User: What is the starting design, and how does it sit on its target?

Reply: It is an antibody Fv against a thioredoxin family protein from Bacteroidota.

Target: MKKTVYILMLLFFTGISLKAQSNIAPLADKAALETAVKNNEKAVVICAAEWCEYCKAFLPKVEKIISDHENVKFFRINYDENVGLFQAEGIEATPTVKLYKNGLKTNEMVIIETAPLQEKLRDF

Starting design: VH: EVQLVQSGAEVKKPGESLKISCKGSGYDFTFHPLGWVRQMPGEGLEWLGIIYPSNSKAKYSPSFQGQVTISVDKSINTAYLHWSSLKASDTAMYFCARKLPLNPYVPSLLHYFDPWGQGTLVTVSS VL: EIQMTQSPSTLSASVGDRVTITCRASQSISNYLAWYQQKPGKAPKLLIYKASNLQSGVPSRFSASGSGTEFTLTISGLQPDDFATYYCQQALNLPLAFGQGTKVEIK

A model of the two together, with the target as the first chain:
Amino acid sequence: MKKTVYILMLLFFTGISLKAQSNIAPLADKAALETAVKNNEKAVVICAAEWCEYCKAFLPKVEKIISDHENVKFFRINYDENVGLFQAEGIEATPTVKLYKNGLKTNEMVIIETAPLQEKLRDF
Amino acid sequence: EVQLVQSGAEVKKPGESLKISCKGSGYDFTFHPLGWVRQMPGEGLEWLGIIYPSNSKAKYSPSFQGQVTISVDKSINTAYLHWSSLKASDTAMYFCARKLPLNPYVPSLLHYFDPWGQGTLVTVSS
Amino acid sequence: EIQMTQSPSTLSASVGDRVTITCRASQSISNYLAWYQQKPGKAPKLLIYKASNLQSGVPSRFSASGSGTEFTLTISGLQPDDFATYYCQQALNLPLAFGQGTKVEIK
Repeated sequence: MKKTVYILMLLFFTGISLKAQSNIAPLADKAALETAVKNNEKAVVICAAEWCEYCKAFLPKVEKIISDHENVKFFRINYDENVGLFQAEGIEATPTVKLYKNGLKTNEMVIIETAPLQEKLRDF
Repeated sequence: EVQLVQSGAEVKKPGESLKISCKGSGYDFTFHPLGWVRQMPGEGLEWLGIIYPSNSKAKYSPSFQGQVTISVDKSINTAYLHWSSLKASDTAMYFCARKLPLNPYVPSLLHYFDPWGQGTLVTVSS
Repeated sequence: EIQMTQSPSTLSASVGDRVTITCRASQSISNYLAWYQQKPGKAPKLLIYKASNLQSGVPSRFSASGSGTEFTLTISGLQPDDFATYYCQQALNLPLAFGQGTKVEIK
């Protein structure tokens, strides 16, 4: 059973009205990013912005492929709350997808379609 | 071709309201933020703020916060600069400018501007 | 807030000259700097982005370099069309800031 199903079931038992949730977990800040990439052998981090129309179109496409990569954890981080982090990381555009293996960044790409990401994940 | 066409010159008195416009064409308006820049007579360029059409939110220079309102009507690809009460010190040329994208369909996080509108001269005098 | 300082304020030159304009940032902006050209009565035109990249359609006699806090714009072989005012602009952080401008005049 996917993690999303367990999360939805857990929220239901707390009396919260459940709606479809994203399998791409939000990261609030640098500390959350560091924890996420440290605690997961393989992580994908999508650097996005709320005003980015391509990000709005891209994130649903990523949601559709998550189940094909069960050993990979997917995250997103928002530019508008993390301007300093994006600058320190040299991120100049959104969406930017970063791959981490064992806490170390292995790839970075600016993409709006999932095919390049899936290609990299094939041998990840 | 990407174009920004601004509304015509305005002559106003102190205390009057004014809304000037900047209409974008030749690109997907909602994908590209628009900046507003002021140039007082014989002076340099001053950044006023930027509007993000995707979420209709603006960010302002601290020097202009509360003095102007930047807005957008996405249905007609138009951004606005609005004064509720003009001052003589608002006399200037006002430009809109599109934030340069990284490539034809991916916005940049860096703030470069191309193209610029032709400018709107606002004259406020008693 | 990042402040931008240009020098000189005015520069007199002849056709064919090599001219250099300097821009300083009050703190490091990496290479996130733009140069604009403005002729009287006209809108600014983007010349250089990311400190050294020529915008499409800009003549190759324009070049620029720098990083951190110090940046230069160079025109090699000045042409009549180049007599204008030039502005640098930091492109890293809001609020944005322009230099005060450098007017290049015919000698």

Numbering runs sequentially along each chain. All structures and binding outcomes here are predictions from computer-built interfaces, with nothing measured.

Heavy CDR-H3 supplies the center, where Leu109 nestles among target Trp51, Tyr79, Phe86 and Ile91 through Thr94, and forms a backbone hydrogen bond with Glu92. Heavy Tyr52 and Ser54 meet target Trp51, while heavy Phe31 lies against target Glu53 and Tyr54. Light Tyr32 and Lys50 engage target Glu92, and light Asn93 hydrogen-bonds to target Gln87.

User: What does heavy H111Y do?

Reply: This candidate is level with the start by the score. Histidine at this CDR-H3 position only grazes target Tyr79, and tyrosine does the same. The position seems too peripheral for the larger ring to matter, and the parent sequence keeps His111.

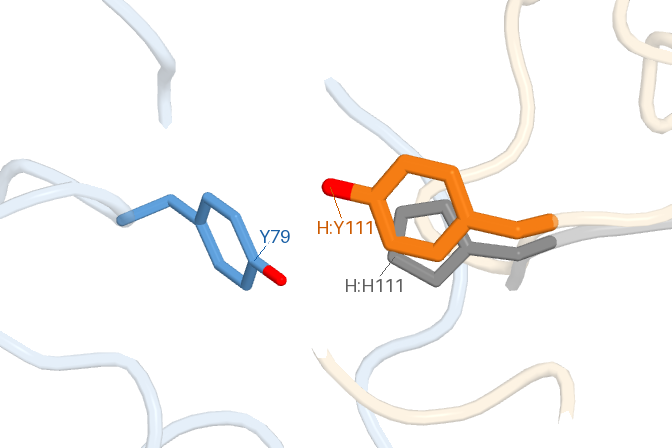
Heavy H111Y near target Tyr79, with the old side chain gray, the new one orange and target residues blue. Throughout, dashed lines are the polar contacts of just the one model drawn; the description keeps to bonds found in a majority of the models.

User: How about heavy Y105F and L109W with light N93K?

Reply: The candidate is expected to be a far weaker binder and is dropped. In the parent sequence, heavy Tyr105 contacts target Tyr54, heavy Leu109 occupies the central hydrophobic patch, and light Asn93 bonds to target Gln87. The mutant has no reliable modelled placement, so its contacts are unknown. Tryptophan may be too bulky for the leucine's space, but the three mutations cannot be judged separately.

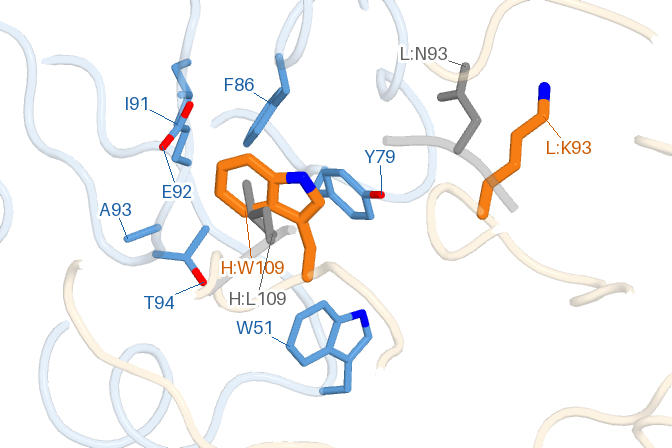
Heavy L109W and light N93K, with target Trp51, Tyr79, Phe86 and Ile91 through Thr94.

User: What happens with heavy S54L?

Reply: It underperforms badly in silico, so serine stays. Ser54, in CDR-H2, hydrogen-bonds to the backbone of target Trp51 and to target Glu53 and Lys56. With leucine, the antibody finds no convincing position on the target. Leucine is larger and has no hydroxyl, which probably suits this close, polar spot poorly.

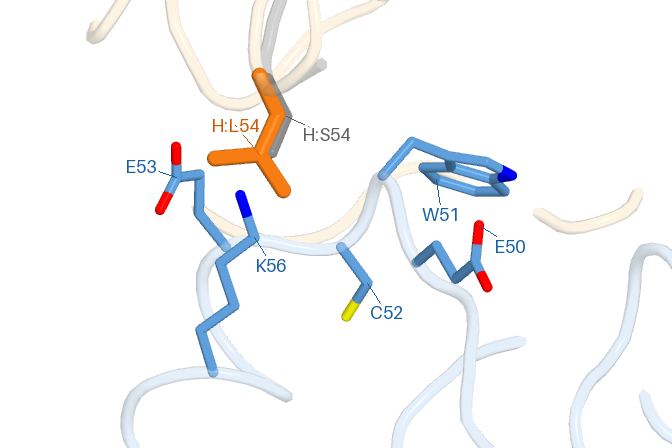
Heavy S54L laid onto the parent sequence's pose, beside target Trp51, Glu53 and Lys56.

User: And heavy S54W?

Reply: This is a much poorer predicted binder too, and it is discarded. Again the modelled placement is unreliable. Tryptophan can donate a hydrogen bond, but its broad ring is unlikely to fit where serine reaches target Trp51, Glu53 and Lys56.

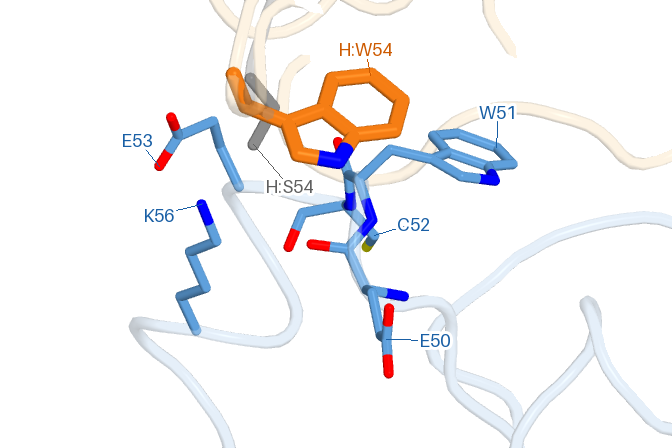
Heavy S54W overlaid on the parent sequence's pose, with target Glu50 through Glu53 and Lys56.

User: What about heavy F31V and S108F with light Y32K?

Reply: The combination is computed to be about neutral, leaving the parent sequence unchanged. Heavy Val31 rests against target Glu53 and Tyr54, as phenylalanine does. Heavy Phe108 trades serine's hydrogen bond to the target Glu92 backbone for packing against that residue. Light Lys32 gives up tyrosine's hold on Glu92 and finds no lasting partner, despite its complementary charge.

Elsewhere, the salt bridge from heavy Lys59 to target Asp80 disappears, as do heavy Tyr105's backbone bond to target Tyr54 and heavy Pro107's contact with target Trp51. The contacts do not explain why these losses cost so little.

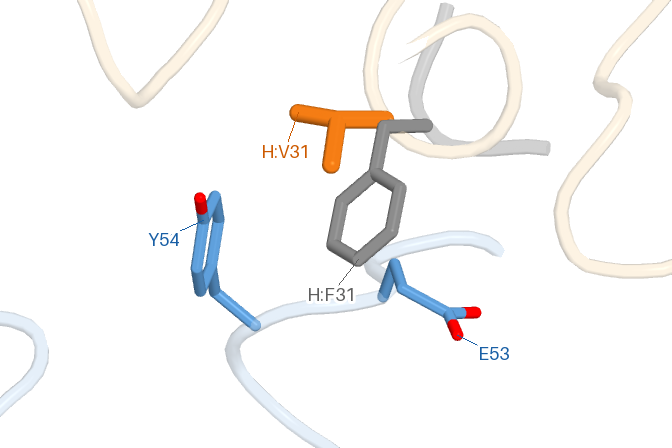
Heavy F31V beside target Glu53 and Tyr54.

User: How do heavy T30R, Y105M and P107L fare together?

Reply: They are superior by the score, and all three enter the parent sequence. In CDR-H1, Thr30 only brushes target Glu53, whereas the long, positive Arg30 lies against it and forms a salt bridge. Heavy Met105 contacts target Ile112 in place of tyrosine's contacts with target Tyr54.

Heavy Pro107 sits against target Trp51 and Tyr54. Leu107 meets Trp51 and Cys52 instead and makes a backbone hydrogen bond with target Thr94, plausibly because leucine has the backbone NH that proline lacks. Meanwhile, heavy Ser54 loses its packing against target Glu53, and heavy Ser108 its bond to target Glu92. No single mutation can take the credit.

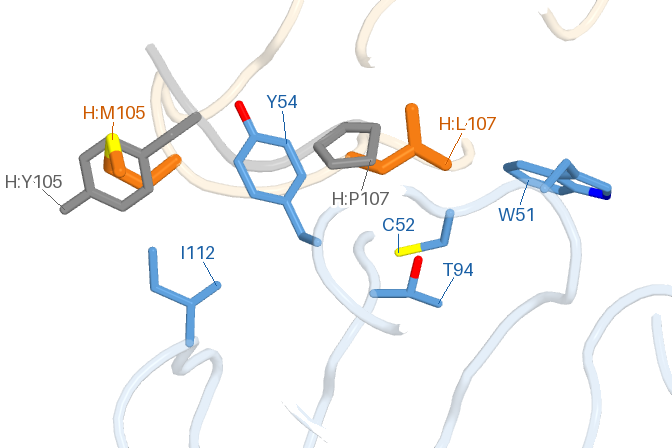
Heavy P107L and Y105M, with target Trp51, Cys52, Tyr54, Thr94 and Ile112.

User: What comes of heavy S54L and L102H with light Y32K?

Reply: This set is computed to be strongly unfavorable and is not kept. Heavy Ser54's hydrogen bonds to target Glu53 and Lys56 are at stake, along with light Tyr32's bond to target Glu92, while heavy Leu102 hardly reaches Glu92. No dependable pose emerges to show new contacts. S54L is the likeliest cause, given its effect alone, though the others may contribute.

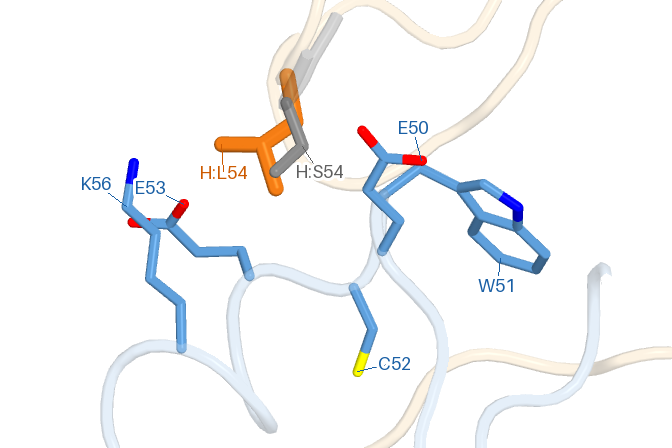
Heavy S54L with target Glu50 through Glu53 and Lys56.

User: What does the reversion heavy M105Y show?

Reply: By the score it makes little difference, so methionine remains. Both side chains lie against target Ile112, and either seems to offer enough nonpolar surface. This suggests that the earlier gain owes more to heavy Arg30, Leu107 or both.

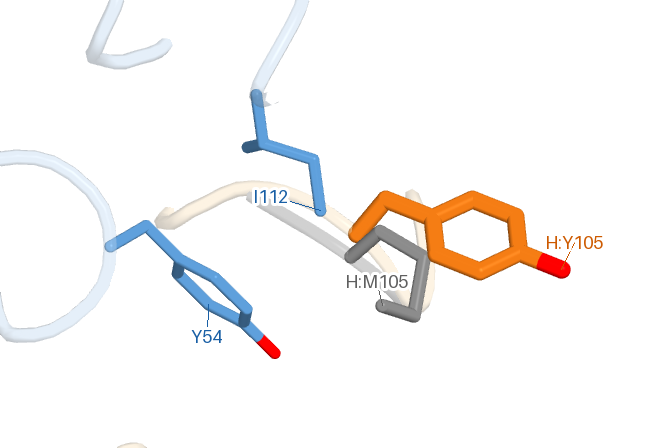
Heavy M105Y near target Tyr54 and Ile112.

User: And heavy L107A?

Reply: It outperforms the parent sequence by a wide margin in silico and is adopted. Alanine keeps leucine's contacts with target Trp51 and Cys52, as well as the backbone bond to target Thr94. The gains appear elsewhere: heavy Ser54 packs against target Glu53 again, heavy Lys57 forms a salt bridge with target Glu50, and the backbone of light Leu92 bonds to target Gln87. A reasonable inference is that alanine retains the backbone NH while shedding bulk, letting the whole antibody settle more closely.

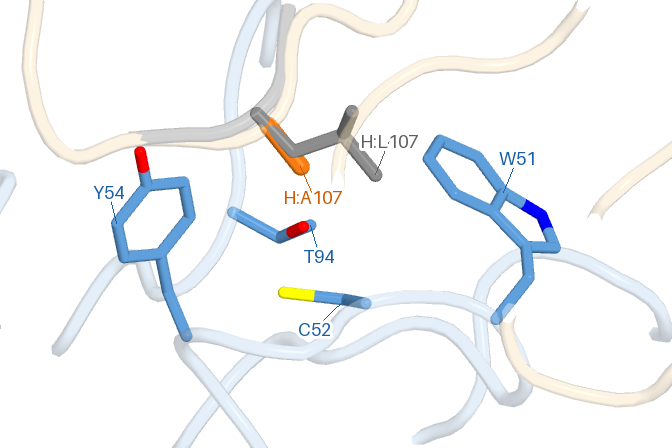
Heavy L107A among target Trp51, Cys52, Tyr54 and Thr94.

User: What is the effect of heavy Y52N, A107L and S108M?

Reply: The candidate is far inferior by the score and is set aside. Heavy Asn52 still touches target Trp51, as tyrosine does, and adds a bond to its backbone. Heavy Leu107 keeps target Cys52 and Thr94 but loses Trp51. Heavy Met108 leans on target Ala93, which serine only skims.

Heavy Arg30 also loses target Glu53, and heavy Ser54 its bond to the target Trp51 backbone. Renewed bulk at heavy position 107 probably accounts for some of the decline, but the other mutations are not isolated.

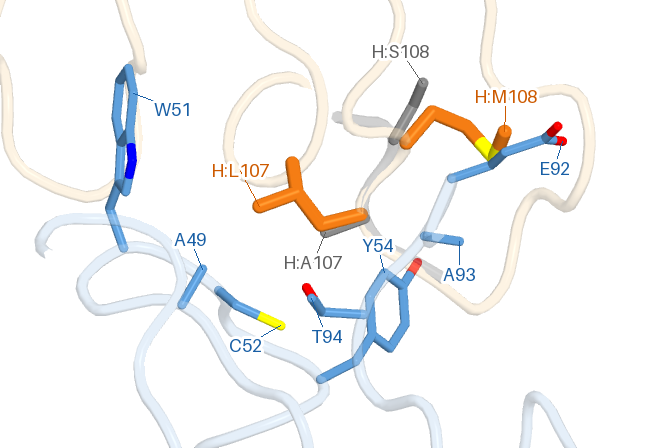
Heavy A107L and S108M, with target Trp51, Cys52 and Glu92 through Thr94.

User: How does heavy V106S turn out?

Reply: It is expected to be a stronger binder, and Ser106 joins the parent sequence. Valine presses against target Ala93 and Val110, while serine has only glancing contact with those residues and with target Tyr54 and Thr94. Less packing does not itself explain the gain. Perhaps the smaller, unbranched residue eases the fit of CDR-H3.

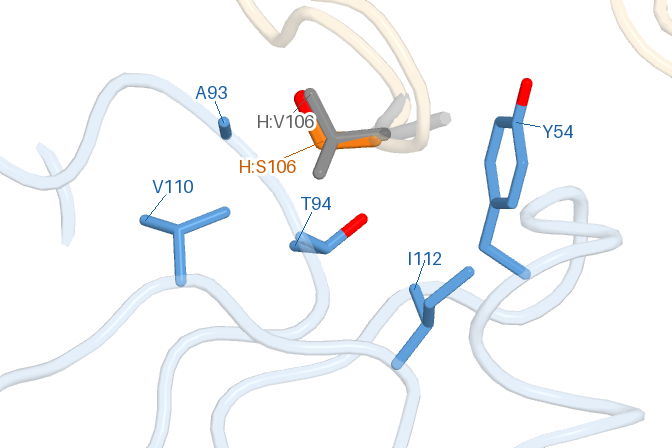
Heavy V106S near target Tyr54, Ala93, Thr94, Val110 and Ile112.

User: What about heavy S108D?

Reply: Aspartate gives a poorer predicted binder, so serine is retained. Both make only faint contact with target Trp51, Glu92 and Ala93, but in the mutant, neighboring heavy Leu109 loses target Phe86. A negative charge near Glu92 may be repelled, shifting the loop.

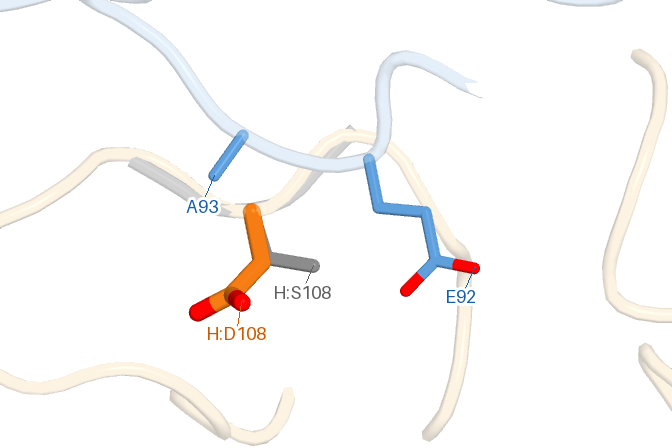
Heavy S108D beside target Glu92 and Ala93.

User: And heavy K57F?

Reply: The two sequences are roughly tied in silico, and lysine stays. In the current parent sequence, this CDR-H2 lysine only just reaches target Glu50, and phenylalanine makes no consistent contact. The salt bridge seen earlier therefore looks dispensable.

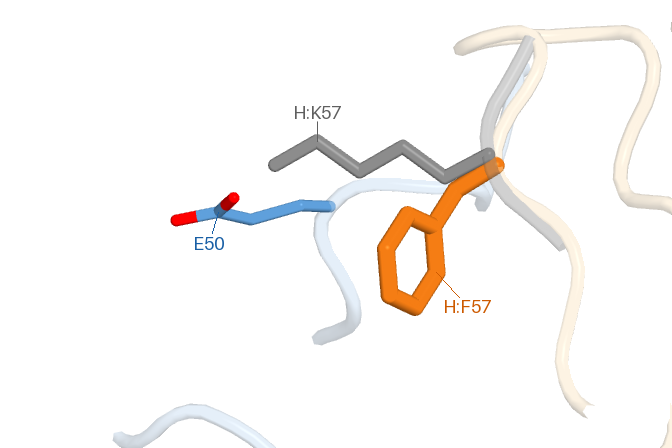
Heavy K57F near target Glu50.

User: What does heavy S54H do?

Reply: It is computed to be highly unfavorable and is not carried forward. Histidine lies against target Trp51, Glu53 and Lys56 and keeps a hydrogen bond to Glu53, but loses serine's bonds to the Trp51 backbone and to Lys56. Polarity alone seems insufficient, since a ring probably cannot reproduce the geometry of a small hydroxyl.

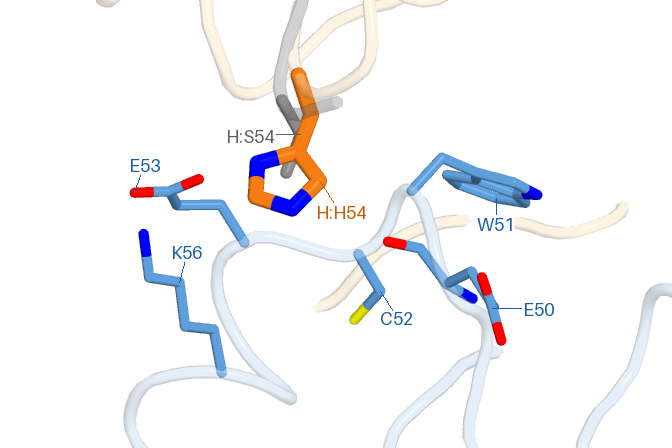
Heavy S54H among target Trp51, Cys52, Glu53 and Lys56.

User: How do heavy F31H, S54R and S106F compare?

Reply: Together they underperform severely in silico, so the parent sequence stands. Heavy His31 preserves phenylalanine's contacts with target Glu53 and Tyr54. Heavy Arg54 replaces serine's hydrogen bonds with one to the target Glu50 backbone, spreads across Trp51 through Glu53, and brings its positive charge close to target Lys56. Heavy Phe106 packs against target Val110, which serine only grazes, and heavy Met105 loses target Tyr54. Arg54 fits the pattern of costly larger residues there, although bulk at heavy position 106 could also matter.

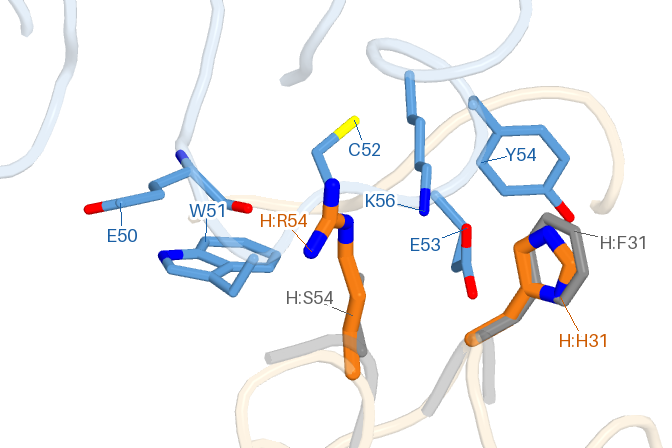
Heavy S54R and F31H, with target Glu50 through Tyr54 and Lys56.

User: Which design is best overall?

Reply: It carries heavy T30R, Y105M, V106S and P107A with the original light chain. It is a far better predicted binder than the start, with a confidently modelled interface.

Final design: VH: EVQLVQSGAEVKKPGESLKISCKGSGYDFRFHPLGWVRQMPGEGLEWLGIIYPSNSKAKYSPSFQGQVTISVDKSINTAYLHWSSLKASDTAMYFCARKLPLNPMSASLLHYFDPWGQGTLVTVSS VL: EIQMTQSPSTLSASVGDRVTITCRASQSISNYLAWYQQKPGKAPKLLIYKASNLQSGVPSRFSASGSGTEFTLTISGLQPDDFATYYCQQALNLPLAFGQGTKVEIK

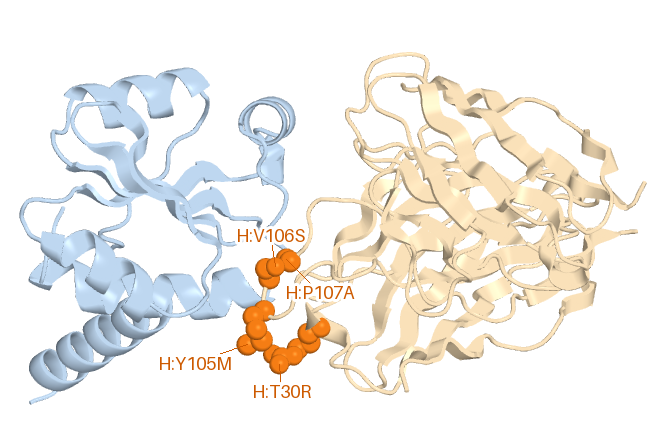
The whole final complex, with the target pale blue, the binder pale orange and side chains that differ from the start as orange spheres.

User: What does this target want from a binder?

Reply: The predictions favor a hydrophobic anchor with small residues nearby. Heavy Leu109 fills the patch around target Trp51, Tyr79 and Phe86, though it is never varied alone. Heavy position 107 favors alanine, which bonds through its backbone to target Thr94 with little bulk, and heavy position 106 favors serine over valine. Heavy position 54 favors serine, with its compact hydrogen bonds to target Trp51, Glu53 and Lys56.

Around this core, the best model pairs heavy Arg30 with target Glu53, light Tyr32 and Lys50 with target Glu92, and light Asn93 with target Gln87, although their individual value is untested. Heavy positions 57, 105 and 111 tolerate the substitutions tried. The predictions argue against larger side chains at heavy position 54, leucine in place of heavy Ala107, and a negative charge at heavy position 108 beside target Glu92.